# A Two-Helix Minibinder Against Bacterial DNA Primase

DNA primase makes the short primers from which DNA synthesis begins. The target here is a bacterial primase sequence, possibly a single domain of the enzyme.

Target sequence: MVKPALQAAAFVERLPRRPYCTDDPAHGLHIRPQATALAYRHVQHNPPPHVSCIVFDVDRKPYEQRREGYQEWRDRDLPAPHWIAINPENGNYHLGYLLAAPVARTNAARLKPLRYLAAIEHVLAKKLGADMGYVGLITKNPVHRDWWTIWHNHEPYSLDYLAEFCPDADLAAYRGSPQKTEKIVR

The binder has 70 residues, arranged as two helices joined by a loop.

Starting design: SKEEDLKELKEFGELFPKVVDLSERLGGQLIENPNANEEDVRAFVALMANAFKDYFEDLGEFLERVKRKQ

The two are predicted to dock like this:
């Protein structure tokens, strides 16, 4: 079983030093130190030089607004997420997946690991029916009081393990261009 | 202007209760979790100590900037 306080510390350790954060994205973003940013409803979850977690944005209300309705990842053959942060007002949610090793995305970073990550992310998002337009700069802060958060207790995932949930043909067909740090921050 | 500075000071005032609320929620989760141990308490203390320290450092830097402009 995942302990919320321990998971909050682990989540914070992966944040940027001064993440973007906000209670309402439509009204702009603040920049705050890591622990203070946890007081906000939304937070920048990956530091600019690295991808430490993958987040999917699902804009669909389950038929039932209870724990069983938020097991679509299982039905769609995805691995269990480390968290599901649910807006109780509309049922929309974010799924978070911690990576065992961060993937570098600086200008000096190797393109093959970054392409591999991008392909996996794309295929899993498509399997889940996630919002393919979600940019991934900020996410629902899984420790914020406004979200109903479901935590799953397991080790962070390797890319190879996540790829086991992706059909080989779909990974091979991916043609997108991964984003490096400077383009993502802009 | 003084009005803009007072508005920013008010925003710091609005942030502080949110940090306190986070402390209460995480502390409550520790109390309610039968598997929480001494390591979890230490992680909570470190997290919240840093949050309050960062808050007051930002507030102090803000006030120093305001006084330099005067």
């Amino acid at each position: 079983m995942v302990k919320p306080a321990l998971q909050a510390a682990a989540f914070v350790e992966r944040l940027p030093r001064r993440p973007y954060c906000t209670d309402d994205p439509a009204h702009g973003l603040h920049i705050r130190p890591q622990a203070t940013a946890l007081a906000y409803r939304h937070v920048q979850h990956n530091p600019p030089p690295h991808v430490s977690c993958i987040v999917f944005d699902v804009d669909r209300k389950p038929y039932e607004q209870r724990r069983e309705g938020y097991q679509e990842w299982r039905d769609r053959d995805l691995p269990a997420p480390h968290w599901i942060a649910i807006n109780p007002e509309n049922g929309n949610y974010h799924l978070g997946y911690l990576l065992a090793a961060p993937v570098a995305r600086t200008n000096a970073a190797r393109l093959k690991p970054l392409r591999y990550l991008a392909a996996i992310e794309h295929v899993l998002a498509k399997k889940l029916g996630a919002d393919m337009g979600y940019v991934g700069l900020i996410t629902k802060n899984p420790v914020h009081r406004d979200w109903w958060t479901i935590w799953h207790n397991h080790e962070p995932y390797s890319l190879d393990y996540l790829a086991e949930f992706c059909p080989d043909a779909d990974l091979a067909a991916y043609r997108g261009s991964p984003q490096k740090t400077e383009k993502i921050v802009r | 202007s003084k009005e803009e500075d007072l508005k920013e000071l008010k925003e710091f005032g609005e942030l502080f209760p949110k940090v306190v609320d986070l402390s209460e929620r995480l502390g409550g989760q520790l109390i309610e979790n039968p598997n929480a141990n001494e390591e979890d308490v230490r992680a909570f203390v470190a997290l919240m100590a840093n949050a309050f320290k960062d808050y007051f450092e930002d507030l102090g830097e803000f006030l120093e900037r305001v006084k330099r402009k005067q």

The site includes the target's N-terminal segment from M1 to V12, a loop and helix from H30 to Y40, and a loop from V143 to R145, together with R18 and D23. All structures and binding outcomes described here come from computational prediction, and none has been measured experimentally. Each candidate is made from the incumbent, the best design so far, and compared with it.

## Helix 2 and the surface around target A35

The first candidate carries A51->G in the binder's second helix, where alanine rests against target A35 and makes a backbone hydrogen bond with target T36. The mutation is predicted to weaken binding, and the starting design stays. No reliable bound arrangement emerges. Glycine removes the methyl group and makes a helix more flexible, and either effect could be responsible.

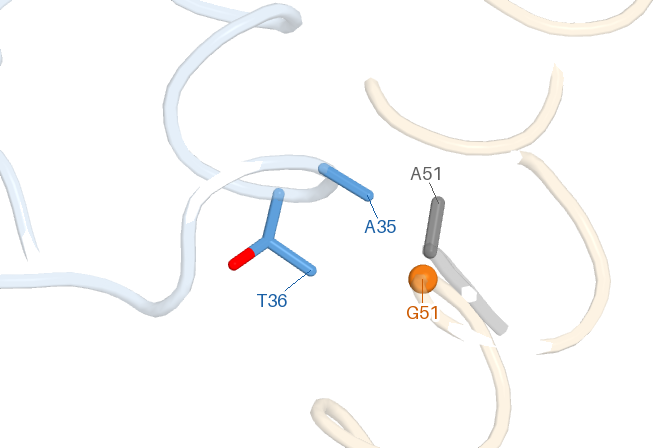
A51->G beside target A35 and T36, with the old side chain in gray, the new residue in orange and target residues in blue. Throughout, dashed lines are the polar contacts of just the one model drawn; only those that persist from model to model count as bonds in the text.

Next door, N50->R replaces a binder asparagine that only grazes target A35. This candidate is predicted to strengthen binding greatly and becomes the incumbent. The arginine lies against target A35 and hydrogen-bonds to target Q34, while binder L15 gains contact with target R32. Reach probably matters: a long side chain can cover the alanine and still present a polar tip to the glutamine.

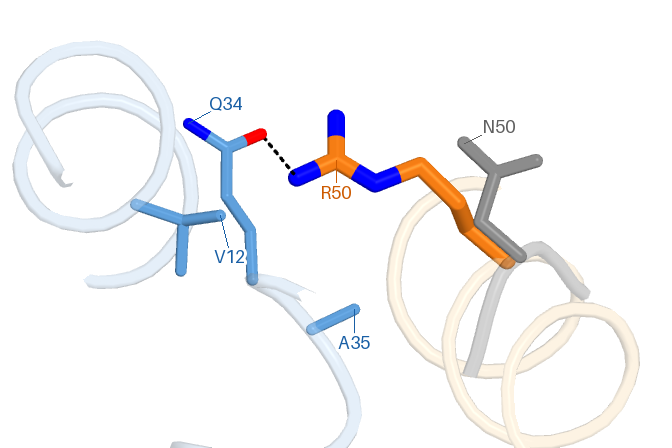
N50->R with target V12, Q34 and A35.

## Helix 1 against target R32 and L38

The mutation F12->Y adds a hydroxyl to a binder ring that brushes target R32. It is predicted to strengthen binding and is carried forward. Tyrosine touches the arginine just as lightly, but elsewhere binder L47 now meets target A8, and binder Y55 meets target T36. The local contact does not explain the gain, which may reflect a small change in how the binder sits.

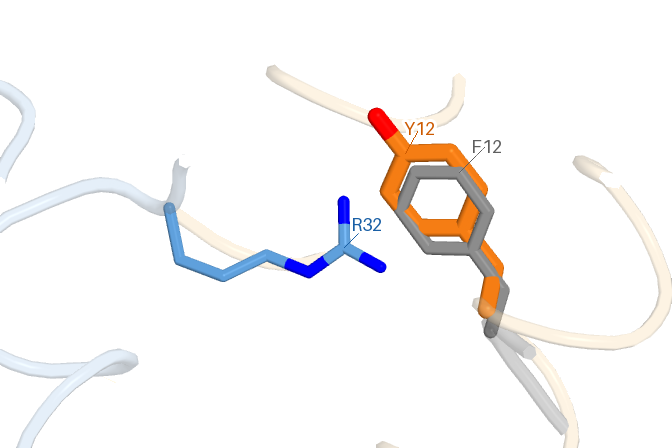
F12->Y with target R32.

Binder L22 sits against target L38, and L22->I exchanges it for its isomer. Binding is predicted to weaken, so leucine stays. Isoleucine touches both L38 and A39 of the target, and binder K18 also reaches that alanine, but binder Y55 loses target T36. Branching close to the backbone may shift the fit, and it suits a helix less well.

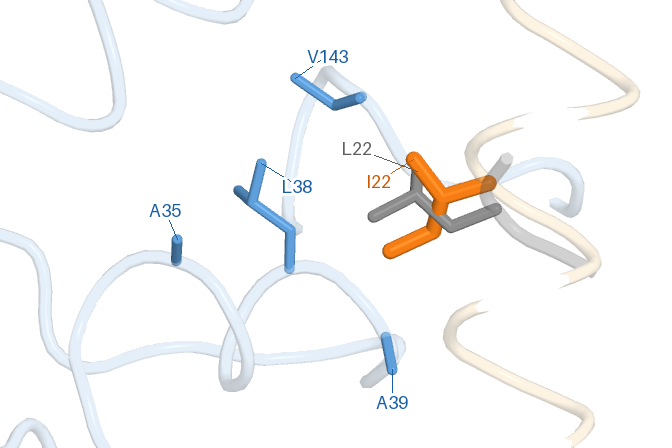
L22->I among target A35, L38, A39 and V143.

## Charged and aromatic side chains along the helices

Binder D58 forms a salt bridge with target R18 and leans on target P33. The mutation D58->N, which keeps the size and removes the charge, is predicted to weaken binding severely and is set aside. The binder can no longer be placed with confidence. Because the two side chains are so alike in shape, the lost charge pairing is the likely cause.

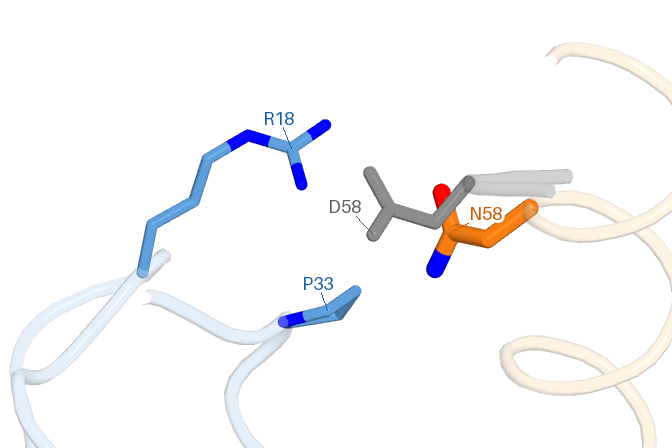
D58->N with target R18 and P33.

With Y55->W, a larger ring replaces the binder tyrosine that lies against target T36. The prediction is for much weaker binding, and the incumbent holds. Tryptophan makes only glancing contact with the threonine, and binder L15 parts from target R32. The bulkier ring probably cannot settle where tyrosine does.

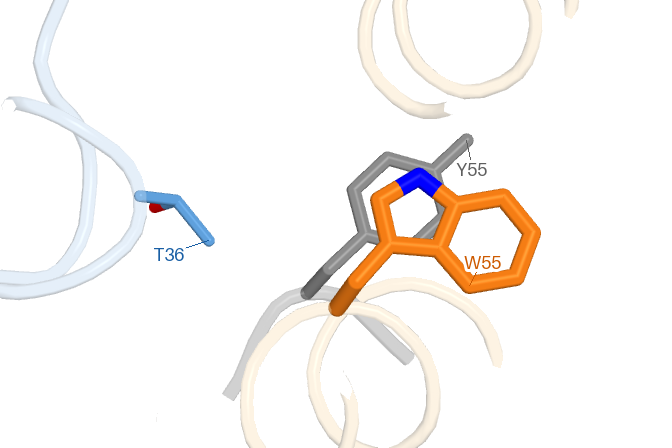
Y55->W with target T36.

The candidate F44->I alters a binder phenylalanine that scarcely reaches target A5. It is predicted to weaken binding sharply and is not kept. Isoleucine does pack against that alanine, but binder Q29 loses target P4, binder E39 loses target L6, and binder N33 loses its hydrogen bond to the backbone of target V2. The phenylalanine may support the binder's own structure, positioning the residues that face the target's N-terminus.

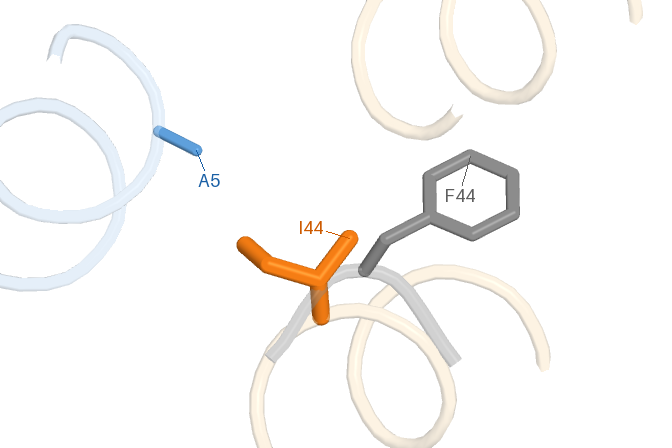
F44->I with target A5.

On helix 1, K18->V replaces the binder lysine that forms a salt bridge with target D23. A large weakening of binding is predicted, and lysine is retained. The modelled complex is too uncertain to assign contacts. Valine is short and uncharged, so the missing ion pair is a plausible reason.

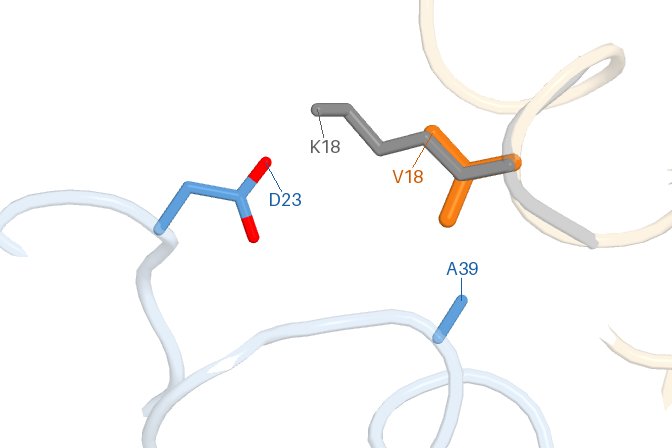
K18->V, laid onto the incumbent's pose, with target D23 and A39.

## The target's N-terminal segment

Near the end of helix 1, L30->M changes a binder leucine that just skims target P4. The mutation is predicted to strengthen binding, giving a new incumbent. Methionine packs against the proline, and binder N33 now does too. An unbranched, flexible chain probably follows the proline ring more closely than leucine can.

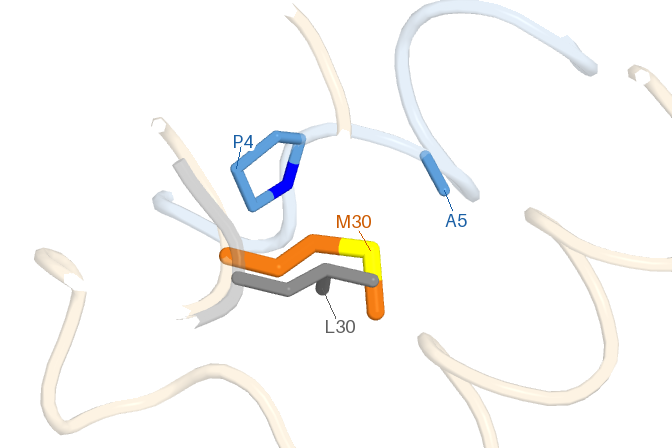
L30->M with target P4 and A5.

The mutation E39->Q neutralizes a binder glutamate in contact with target L6. Predicted binding is essentially unchanged, and the incumbent keeps its glutamate. Glutamine touches the same leucine, suggesting that this contact depends more on the shape the two residues share than on charge.

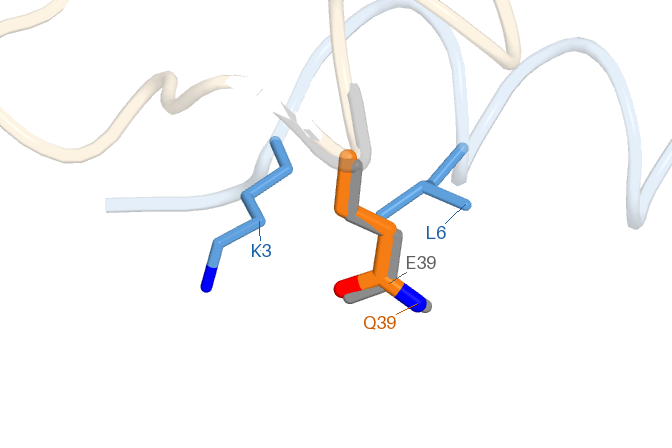
E39->Q with target K3 and L6.

## Backbone hydrogen bonds and their surroundings

The candidate A51->D returns to the binder alanine that packs against target A35 and shares a backbone hydrogen bond with target T36. Here binding is predicted to weaken greatly, so alanine remains. No dependable pose is found. Aspartate probably brings too much bulk and charge to a close approach. Taken with the glycine result, this suggests a need for a small, nonpolar, helix-favoring side chain.

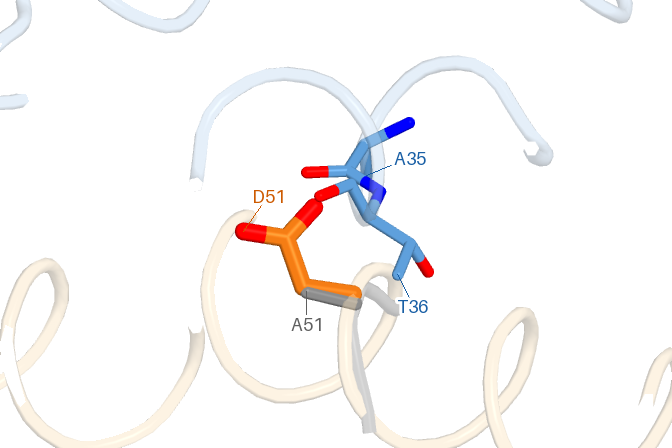
A51->D, superimposed on the incumbent's pose, with target A35 and T36.

Binder R25 hydrogen-bonds to the backbone of target V143 and lies against target H144 and R145, close to the latter's like charge. Changing it by R25->I is predicted to weaken binding drastically, and the candidate is dropped. Its position on the target is uncertain. Isoleucine removes the repulsion but has no side-chain hydrogen-bond donor, which may be the greater cost.

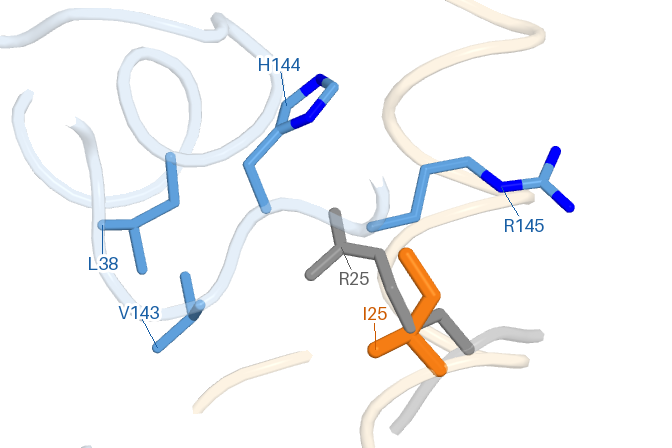
R25->I with target L38, V143, H144 and R145.

In the binder's loop, N33->K replaces an asparagine that hydrogen-bonds to the backbone of target V2 and touches target P4. Much weaker binding is predicted, leaving the incumbent in place. Lysine keeps the proline contact but loses the hydrogen bond. Farther away, binder Y12 no longer packs against target R32, nor binder Y55 against target T36. The short amide may anchor the loop and thereby help align both helices.

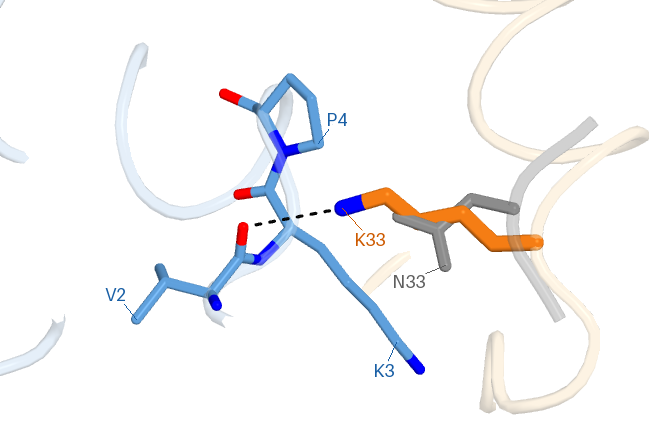
N33->K with target V2, K3 and P4.

The mutation R25->H revisits the binder arginine that bonds to the backbone of target V143 and touches target H144 and R145. This candidate is predicted to strengthen binding and takes over as incumbent. Histidine gives up the contact with target H144 but preserves the hydrogen bond and the packing against target R145. Being mostly neutral, it probably relieves the repulsion while keeping a polar interaction that isoleucine cannot offer.

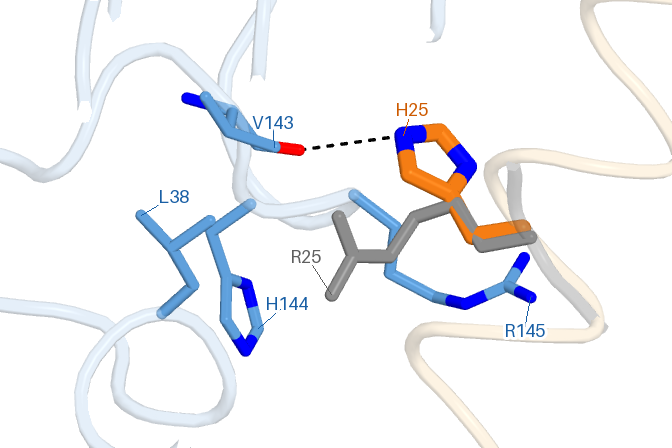
R25->H with target L38, V143, H144 and R145.

## The surface at target R32

Binder Y12 packs against target R32 in the incumbent, and Y12->E trades its ring for a carboxylate. The change is predicted to weaken binding, so tyrosine stays. Glutamate forms a salt bridge with the arginine, but binder Y55 loses both its packing and its backbone hydrogen bond with target T36. The new ion pair apparently does not make up for the fit that the ring supports.

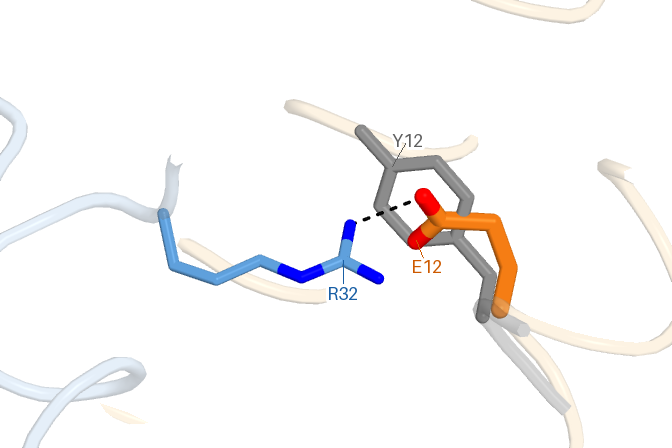
Y12->E with target R32.

## The interface as a whole

The best design of the series carries F12->Y + R25->H + L30->M + N50->R. Together these mutations are predicted to strengthen binding greatly over the start, and the interface is modelled with confidence.

Final design: SKEEDLKELKEYGELFPKVVDLSEHLGGQMIENPNANEEDVRAFVALMARAFKDYFEDLGEFLERVKRKQ

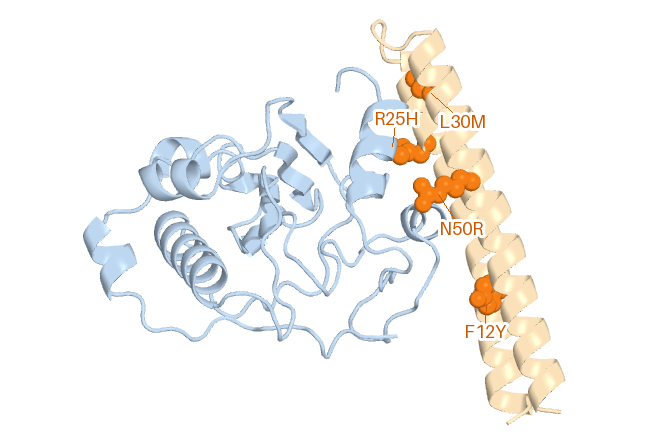
The whole final complex, with the target in pale blue, the binder in pale orange and the side chains that differ from the start as orange spheres.

The predictions favor a binder with an acid at position 58 for target R18 and a base at 18 for target D23. They also favor side chains that reach specific hydrogen-bond partners: arginine at 50 for target Q34, asparagine at 33 for the backbone of target V2, and histidine at 25 for the backbone of target V143. For packing, the preferred binder residues are alanine at 51, leucine at 22, methionine at 30, tyrosine at 12 and 55, and phenylalanine at 44, despite its slight direct contact. Position 39 accepts glutamate or glutamine.

The same predictions argue against removing the binder's charge at 18 or 58, placing glycine or aspartate at 51, enlarging the ring at 55, putting lysine at 33, or using isoleucine at 22, 25 or 44. A new local contact, even the salt bridge from glutamate at 12, can accompany weaker predicted binding when contacts elsewhere are lost.